Researcher: How can a nanobody cover a site that mixes oily, aromatic and charged side chains without leaving polar groups short of partners? The target is a DUF302 domain-containing protein from Hyphomicrobiales, possibly just one domain of it.

Target sequence: MRFALFTRTLPANVRVYINPAHVVAVDTFANYTRIHTLAAAQDSIGPMHTIGVVEGIDQVISALQHAATG

Starting nanobody: EVQLVESGGGVVQPGGSLRLSCAASGSDFSLFALAWYRQAPGKQRELVALISRDGSTDSADSVKGRFTISRVNAKDTVYLQMNSLRPEDTALYYCYMEGDEDYRLVPYWGQGTLVTVSS

Here is the predicted structure of the unmutated complex.
């Protein structure tokens, strides 16, 4: 299984590995990129886990594509 | 618990101005990006303006040059200054914040404040 590595905007400077198979959408908000993932189990917030990262959207998409193919 | 309360809506003639305010309780605004959205009858909710944690701003093309978002973190308050109002600006305006809960971004919405632009 291959993961893409990013840096969270909240909490600041915490690393996160993202499984590209669980990503349903990527968009921007303010000056950060949001990675919308679907969790395996629903909790009190729901099944969608949105993770904010400092990397730009083009960098995020490229990294997710490489992790998915490589 | 985080609560967002908008105020400042009302009825105004075309060309007029209004200033919306959104106050937070239960959160430290300085940690988060903030935004205003609006929803006109029969339309989708749309982003109007946003302000990042560092104070940088962006706004929808339809309001550029007319609306200005600002924040005063010491008061946990975000503002939307609306100038040169047009009938198409008539909408319910919502304050929005993305907070952090268990390492996930969680959306918070206010109840909305109504802006009506009519002669």
């Amino acid at each position: 299984m291959r993961f893409a590595l990013f840096t969270r905007t909240l909490p600041a400077n915490v690393r996160v590995y993202i499984n590209p198979a669980h990503v349903v959408a990527v968009d921007t908000f303010a000056n950060y990129t949001r990675i919308h993932t679907l969790a395996a189990a629903q909790d009190s917030i729901g099944p969608m886990h949105t993770i904010g990262v400092v990397e730009g959207i083009d960098q995020v998409i490229s990294a997710l594509q490489h992790a998915a193919t490589g | 618990e985080v609560q967002l309360v908008e105020s400042g809506g009302g009825v105004v003639q075309p060309g007029g101005s209004l200033r919306l305010s959104c106050a937070a309780s239960g959160s430290d605004f300085s940690l988060f990006a903030l935004a205003w959205y609006r929803q006109a009858p029969g339309k989708q909710r749309e982003l109007v303006a946003l302000i990042s944690r560092d104070g940088s701003t962006d706004s929808a093309d339809s309001v550029k040059g007319r609306f200005t978002i600002s924040r005063v973190n010491a008061k946990d308050t975000v503002y939307l200054q609306m100038n040169s109002l047009r009938p198409e600006d008539t909408a319910l305006y919502y304050c929005y914040m993305e907070g952090d809960e268990d390492y996930r971004l969680v959306p918070y919405w206010g109840q909305g404040t109504l802006v009506t632009v009519s002669s």

Modeller: Every structure and binding outcome here is a computational prediction, not a measurement. Numbering runs sequentially along each chain, without an antibody scheme. In the starting model, the binder's CDR1 meets the target's Leu10 and Phe29, CDR2 lies by Thr9, Ala30 and Asn31, and CDR3 reaches across the strands and neighbouring loops. Each variant is compared with the parent sequence, the best design so far.

Researcher: Is the predicted effect of L105F on affinity positive, negative or null?

Modeller: Strongly negative. The binder's Leu105, in CDR3, rests against the target's Leu10, Arg34, Thr50 and Gly52, and forms a backbone-to-backbone hydrogen bond with Thr50. With phenylalanine, no reliable complex emerges. A rigid ring probably cannot fit while the backbones stay that close.

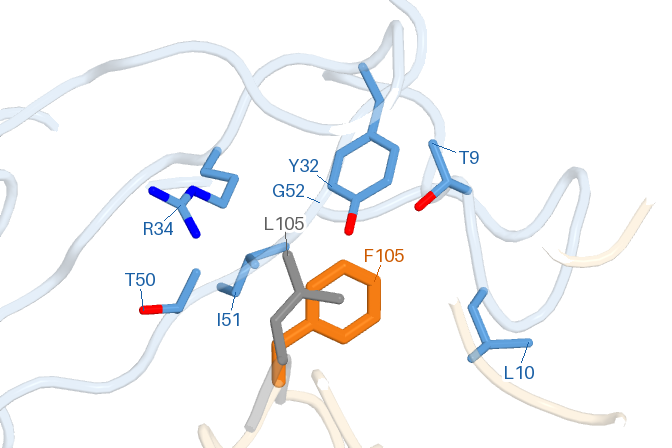
L105F near the target's Leu10, Arg34, Thr50 and Gly52, with the old side chain gray, the new one orange and target residues blue. In every panel, a dashed line is a polar contact in that particular model; the text counts only contacts that most of the models share.

Researcher: True or false: with L50F, the nanobody no longer binds as well as the parent sequence.

Modeller: True, predicted binding is weaker. Either side chain at this CDR2 position contacts the target's Ala30. The binder's Val106 gains contact with target Ile45, but its Arg53 loses a hydrogen bond to the target's Thr9 side chain. The extra bulk may nudge CDR2 aside.

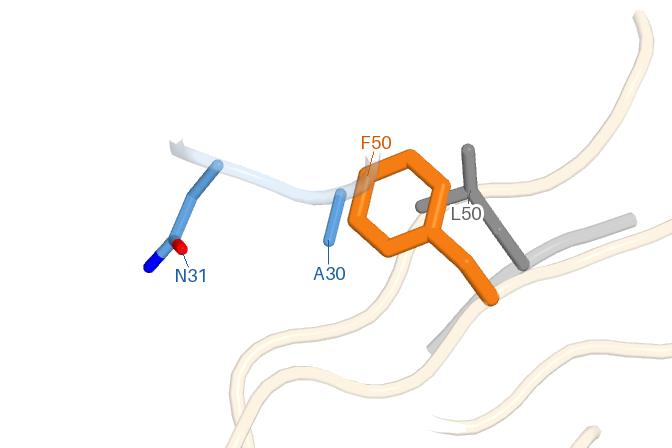
L50F beside the target's Ala30 and Asn31.

Researcher: Suppose I say R53N/R104I would impair recognition of the target. True?

Modeller: Not true; predicted recognition improves, and this becomes the parent sequence. In CDR2, Arg53 gives up its hydrogen bonds to the target's Thr9, and asparagine only grazes target Asn31. In CDR3, Ile104 still lies against the target's Ile45 and His49, without arginine's salt bridge to Asp43 or hydrogen bond to His49. The binder's Glu98 also gains packing with target Tyr32. Exposed polar bonds compete with water and may be worth little, but neither substitution can be credited alone.

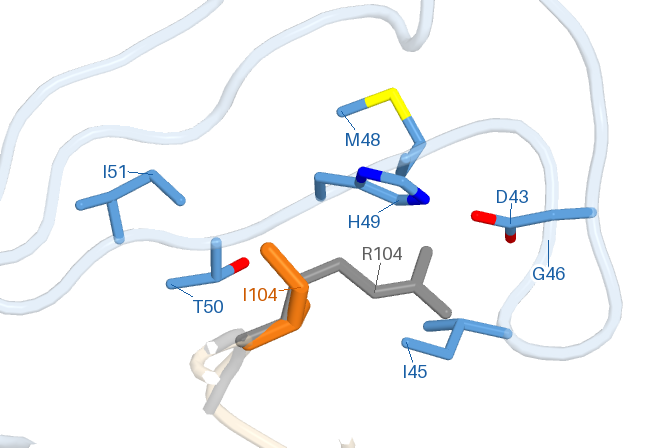
R104I near the target's Asp43, Ile45 and His49.

Researcher: Is A35V likely to hurt the interaction?

Modeller: Yes, severely, in the prediction. The binder's Ala35, in CDR1, only brushes the target's Phe29, yet valine leaves no dependable binding arrangement. Light contact need not mean spare room: a branched side chain may crowd the ring or the nanobody's own residues.

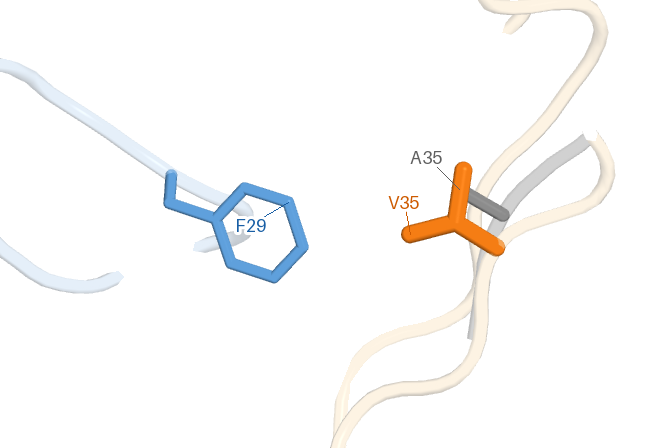
A35V beside the target's Phe29.

Researcher: Does Y96H have a positive, negative or null effect on affinity?

Modeller: Negative, as modelled. Both rings at this position, at the base of CDR3, touch the target's Phe29, but the binder's Glu98 loses its packing against target Tyr32. Smaller, more polar histidine is plausibly a poorer partner for this aromatic patch.

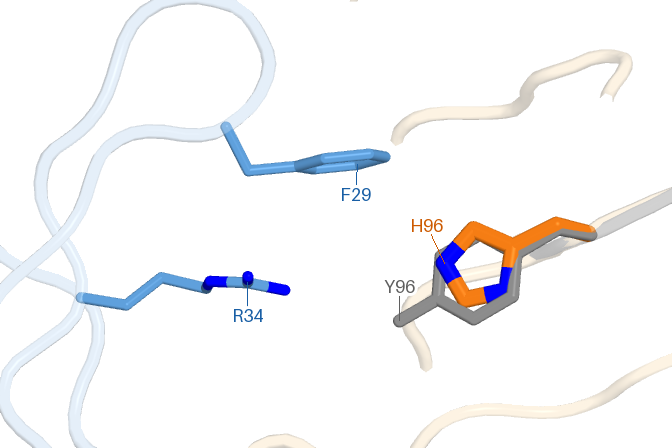
Y96H near the target's Phe29 and Arg34.

Researcher: True or false: Y103K/L105G binds less well than the parent sequence.

Modeller: True, predicted binding is far weaker, and the placement becomes uncertain. In the parent, CDR3's Tyr103 covers the target's Arg8 and Pro11, with a backbone hydrogen bond to Arg8. The binder's Leu105 sits against target Tyr32, Arg34, Thr50 and Gly52. Glycine removes that side chain, while lysine brings positive charge near an arginine. Either could be responsible.

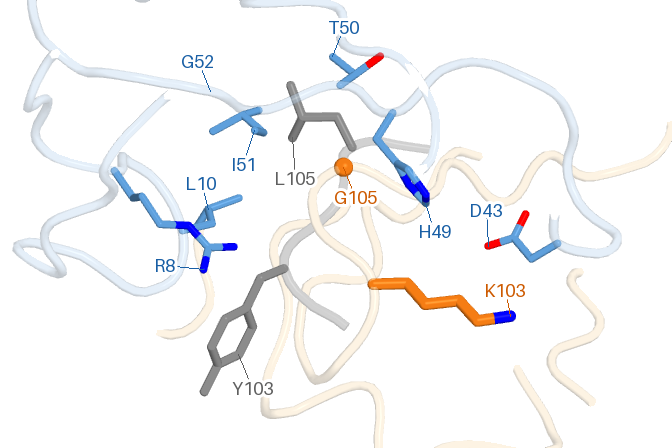
Y103K/L105G near the target's Arg8, Leu10, Thr50 and Gly52.

Researcher: A33F would impair recognition. Is that true?

Modeller: True, predicted recognition is badly impaired. The binder's Ala33, in CDR1, already touches the target's Phe29 with just a methyl group. Phenylalanine yields no trustworthy complex, presumably because a ring holds apart surfaces that otherwise meet closely.

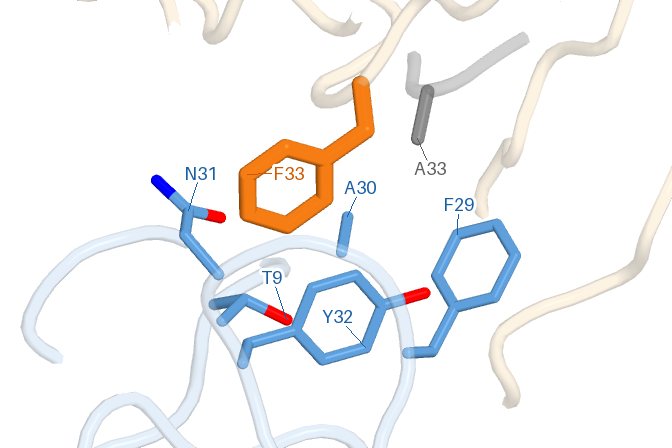
A33F near the target's Phe29, Ala30 and Tyr32.

Researcher: Should I expect L50D to hurt the interaction?

Modeller: No, it is predicted to help, and it joins the parent sequence. Aspartate scarcely reaches the target's Ala30, which leucine presses against. However, the binder's Ala33 now contacts target Tyr32, and its Ser52 adds a hydrogen bond to target Asn31. Given the phenylalanine result, a shorter side chain may let neighbouring residues settle closer. No salt bridge appears that would give the charge a role.

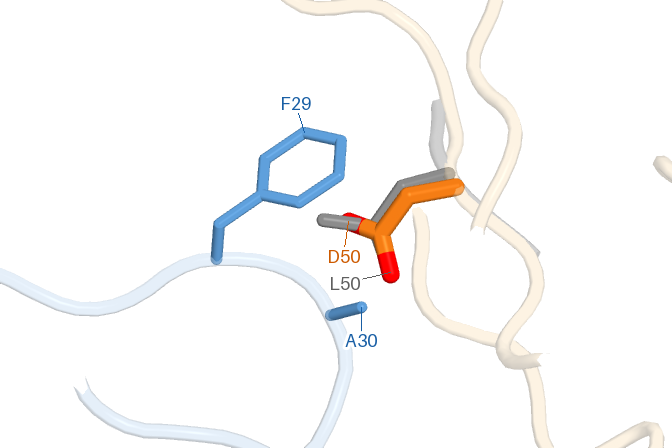
L50D beside the target's Phe29 and Ala30.

Researcher: What is the predicted effect of D50W/E98W on affinity: positive, negative or null?

Modeller: Very negative, with no convincing placement on the target. The binder's Asp50 makes only slight contact with target Ala30, but CDR3's Glu98 lies against the target's Phe29 and Tyr32, hydrogen-bonds to Tyr32 and forms a salt bridge with Arg34. The tryptophans remove that charge pairing and add bulk at both positions, so the causes cannot be separated.

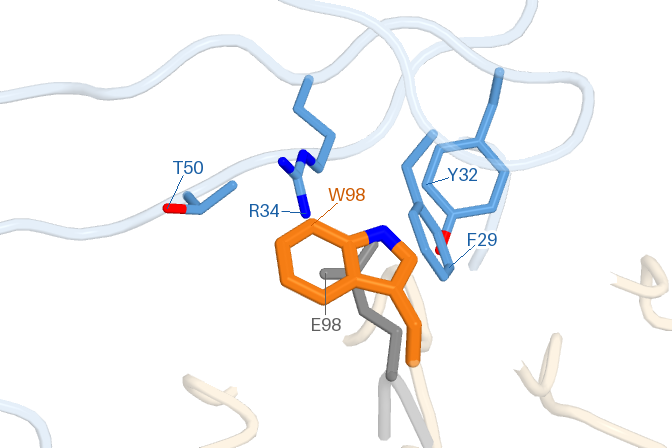
E98W, with the variant overlaid on the earlier design's pose, near the target's Phe29, Tyr32 and Arg34.

Researcher: True or false: with E101N/Y103L, binding falls below that of the parent sequence.

Modeller: True, the prediction is for weaker binding. In CDR3, Asn101 touches the target's Ile45 as glutamate does. Leu103 keeps the backbone hydrogen bond to target Arg8 and the contact with Pro11, and also packs against Arg8. Farther away, the binder's Ala33 loses contact with target Tyr32. The local contacts do not explain the decline.

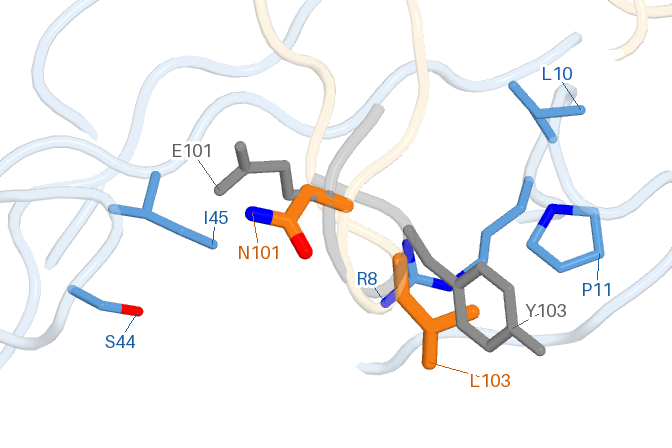
E101N/Y103L near the target's Arg8, Pro11 and Ile45.

Researcher: Is it true that L105W would impair recognition?

Modeller: Yes, predicted recognition suffers greatly. Tryptophan still meets the target's Tyr32, Thr50 and Gly52, but loses leucine's contact with Arg34 and the backbone bond to Thr50. The binder's Phe32 also parts from target Leu10, its Ser52 from the backbone of target Asn31, and its Glu101 from target Ile45. Binder Asp100 gains a salt bridge to target Arg8 and contact with Pro11, without compensating. The large ring seems to lever the interface out of position.

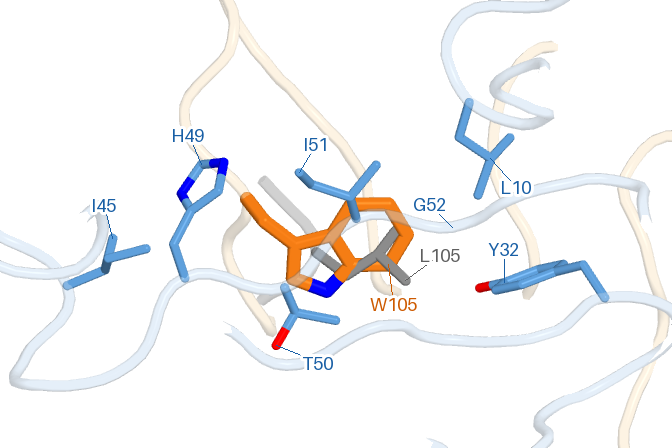
L105W near the target's Tyr32, Thr50 and Gly52.

Researcher: Is A35M/Y103R likely to harm the interaction?

Modeller: Yes, the predicted harm is large, and no credible complex forms. In this parent, the binder's Ala35 rests on target Phe29, while its Tyr103 touches target Pro11 and bonds through its backbone to Arg8. Methionine may crowd the spot where valine also fares badly, and arginine may repel the target's Arg8. Their shares are unknown.

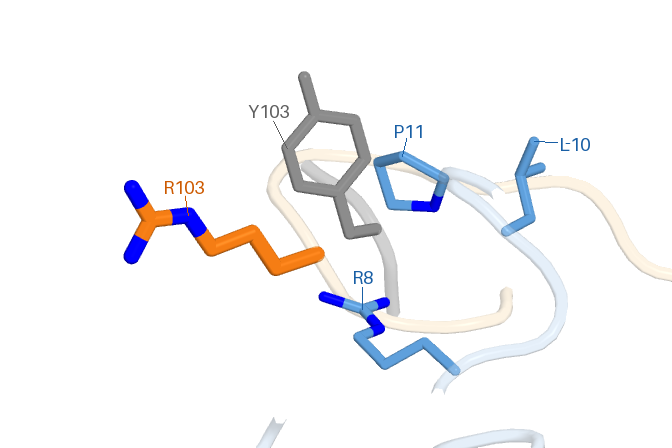
Y103R near the target's Arg8, Leu10 and Pro11.

Researcher: Is D100E positive, negative or null for affinity?

Modeller: Positive, by prediction, so it enters the parent sequence. Both acids at this CDR3 position touch the target's Leu10. With glutamate, the binder's Tyr103 adds packing against target Arg8 and Val14, and its Leu105 reaches target Ile51. The binder's Ser52 loses its extra hydrogen bond to target Asn31, and its Glu101 leaves target Ile45. The added methylene may let CDR3 seat better while keeping its charge.

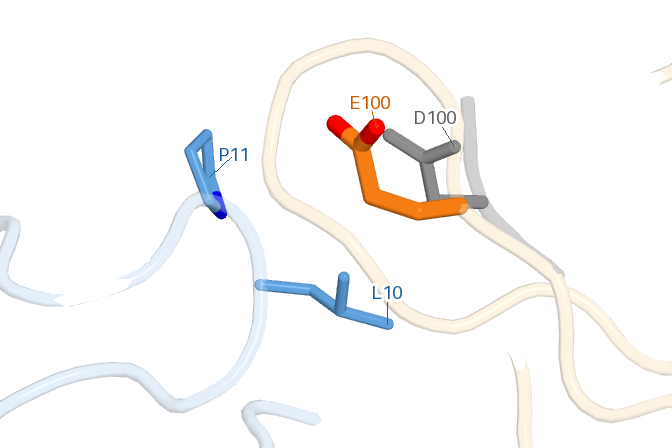
D100E beside the target's Leu10 and Pro11.

Researcher: True or false: with E98M, the nanobody no longer matches the parent sequence in binding.

Modeller: True, modelled binding is much poorer, with no well-defined complex. Methionine has roughly the reach of the binder's Glu98 and could in principle cover the target's Phe29 and Tyr32. It cannot replace the carboxylate's bonds to target Tyr32 and Arg34, which suggests that those polar interactions matter greatly.

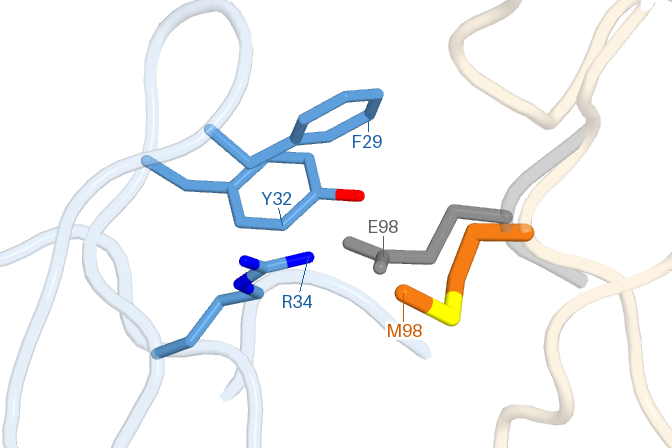
E98M, with the variant superposed on the earlier design's pose, near the target's Phe29, Tyr32 and Arg34.

Researcher: Suppose I claim that Y96V/E98D would impair recognition. True?

Modeller: True, the predicted impairment is severe, and the binding position is unresolved. Valine removes the binder ring that contacts target Phe29. Aspartate keeps the charge at binder position 98 but may fall short of the target's Tyr32 and Arg34. Since both change together, this does not establish that aspartate alone is harmful.

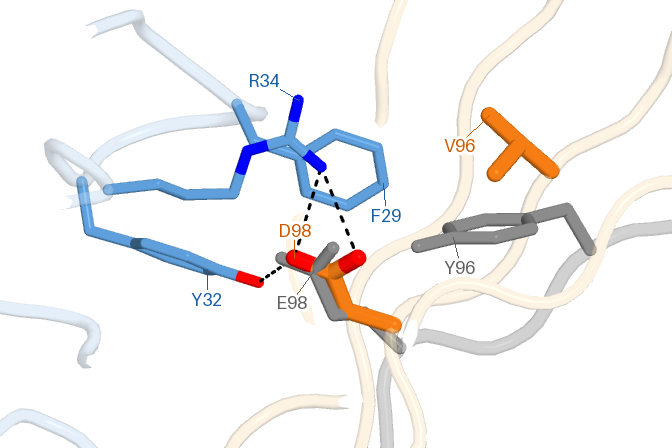
Y96V/E98D near the target's Phe29, Tyr32 and Arg34.

Researcher: Would S52A be likely to hurt the interaction?

Modeller: No, predicted binding stays about the same, and the parent sequence is kept. Alanine at this CDR2 position still touches the target's Asn31 but loses serine's hydrogen bond to its backbone. That bond apparently adds little, perhaps because water serves as well.

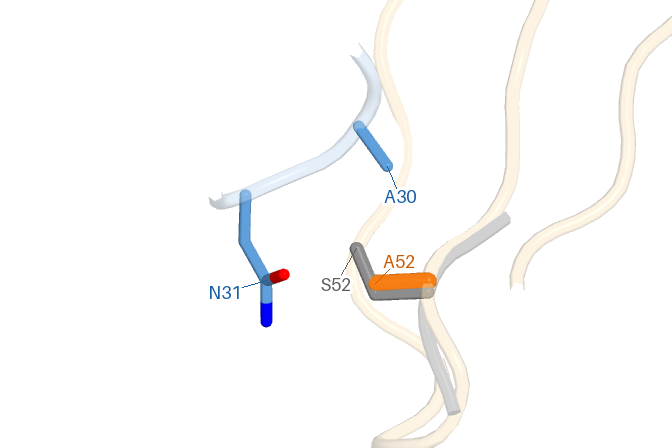
S52A beside the target's Ala30 and Asn31.

Researcher: Is the effect of I104G on affinity positive, negative or null?

Modeller: Sharply negative in the prediction. The binder's Ile104 covers target Ile45 and His49, whereas glycine merely skims the target's Arg8, Thr50 and Ile51. The binder's Tyr103 loses its backbone bond and packing with target Arg8, and its Glu98 loses packing with target Tyr32. Binder Glu100 does gain contact with target Pro11. Removing the side chain probably both uncovers a nonpolar patch and loosens CDR3.

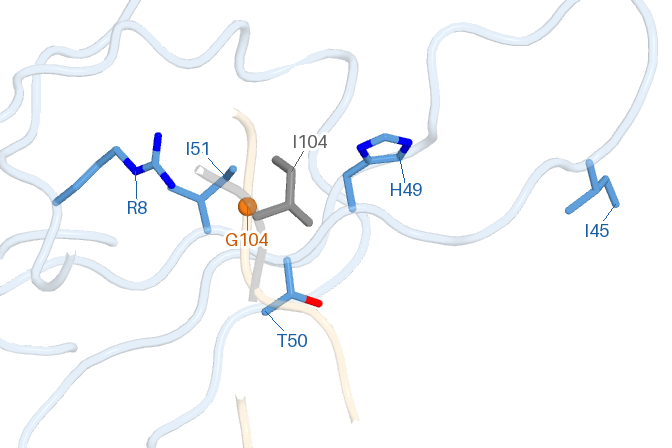
I104G near the target's Arg8, Ile45, His49 and Thr50.

Researcher: True or false: Y103I binds less well than the parent sequence.

Modeller: True, predicted binding is far weaker. Isoleucine keeps tyrosine's contacts with the target's Arg8 and Pro11, but loses Val14 and the backbone hydrogen bond to Arg8. Leucine preserves that bond in its own variant, so isoleucine's branching next to the backbone may be the difficulty.

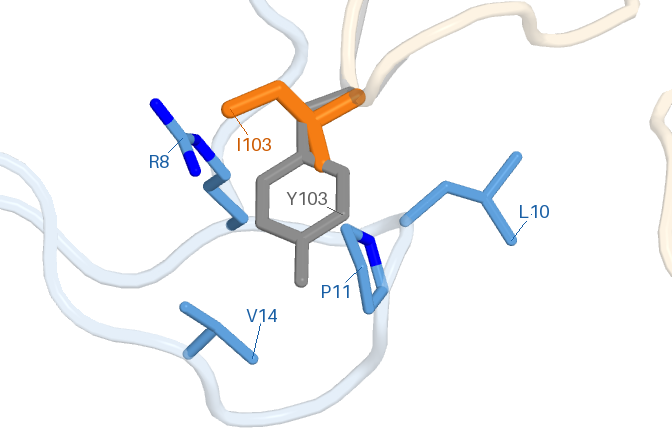
Y103I near the target's Arg8, Pro11 and Val14.

Researcher: Which design is best overall?

Modeller: The one carrying L50D/R53N/D100E/R104I. It is predicted to bind far better than the starting nanobody, with a confidently modelled interface.

Final sequence: EVQLVESGGGVVQPGGSLRLSCAASGSDFSLFALAWYRQAPGKQRELVADISNDGSTDSADSVKGRFTISRVNAKDTVYLQMNSLRPEDTALYYCYMEGEEDYILVPYWGQGTLVTVSS

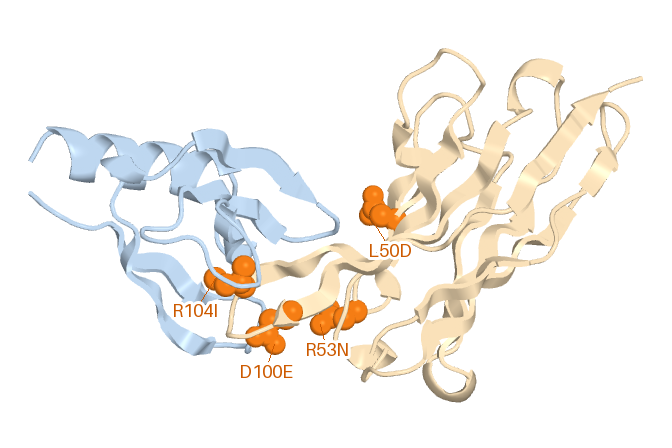
The final complex, with the target pale blue, the binder pale orange and the side chains that differ from the start shown as orange spheres.

Researcher: What does this target want from a binder?

Modeller: The predictions favor an interface carried mainly by CDR3. They favor glutamate at binder position 98, pairing with the target's Tyr32 and Arg34, and leucine at 105, where the backbone bonds to target Thr50. Tyrosine suits binder position 103, over the target's Arg8, Pro11 and Val14. Position 104 needs a substantial side chain, such as isoleucine, against target Ile45 and His49, and glutamate beats aspartate at 100, beside target Leu10.

Around the target's Phe29, they favor tyrosine at binder position 96 and alanines at 33 and 35. In CDR2, short aspartate is preferred at 50, while the hydrogen bonds of the binder's Ser52 and original Arg53 look dispensable.

They argue against enlarging binder positions 33 and 35, placing aromatic rings at 50 or 105, removing the carboxylate at 98, or using isoleucine at 103 or glycine at 104. Positive charge at 103 is also suspect, though it appears only alongside other substitutions.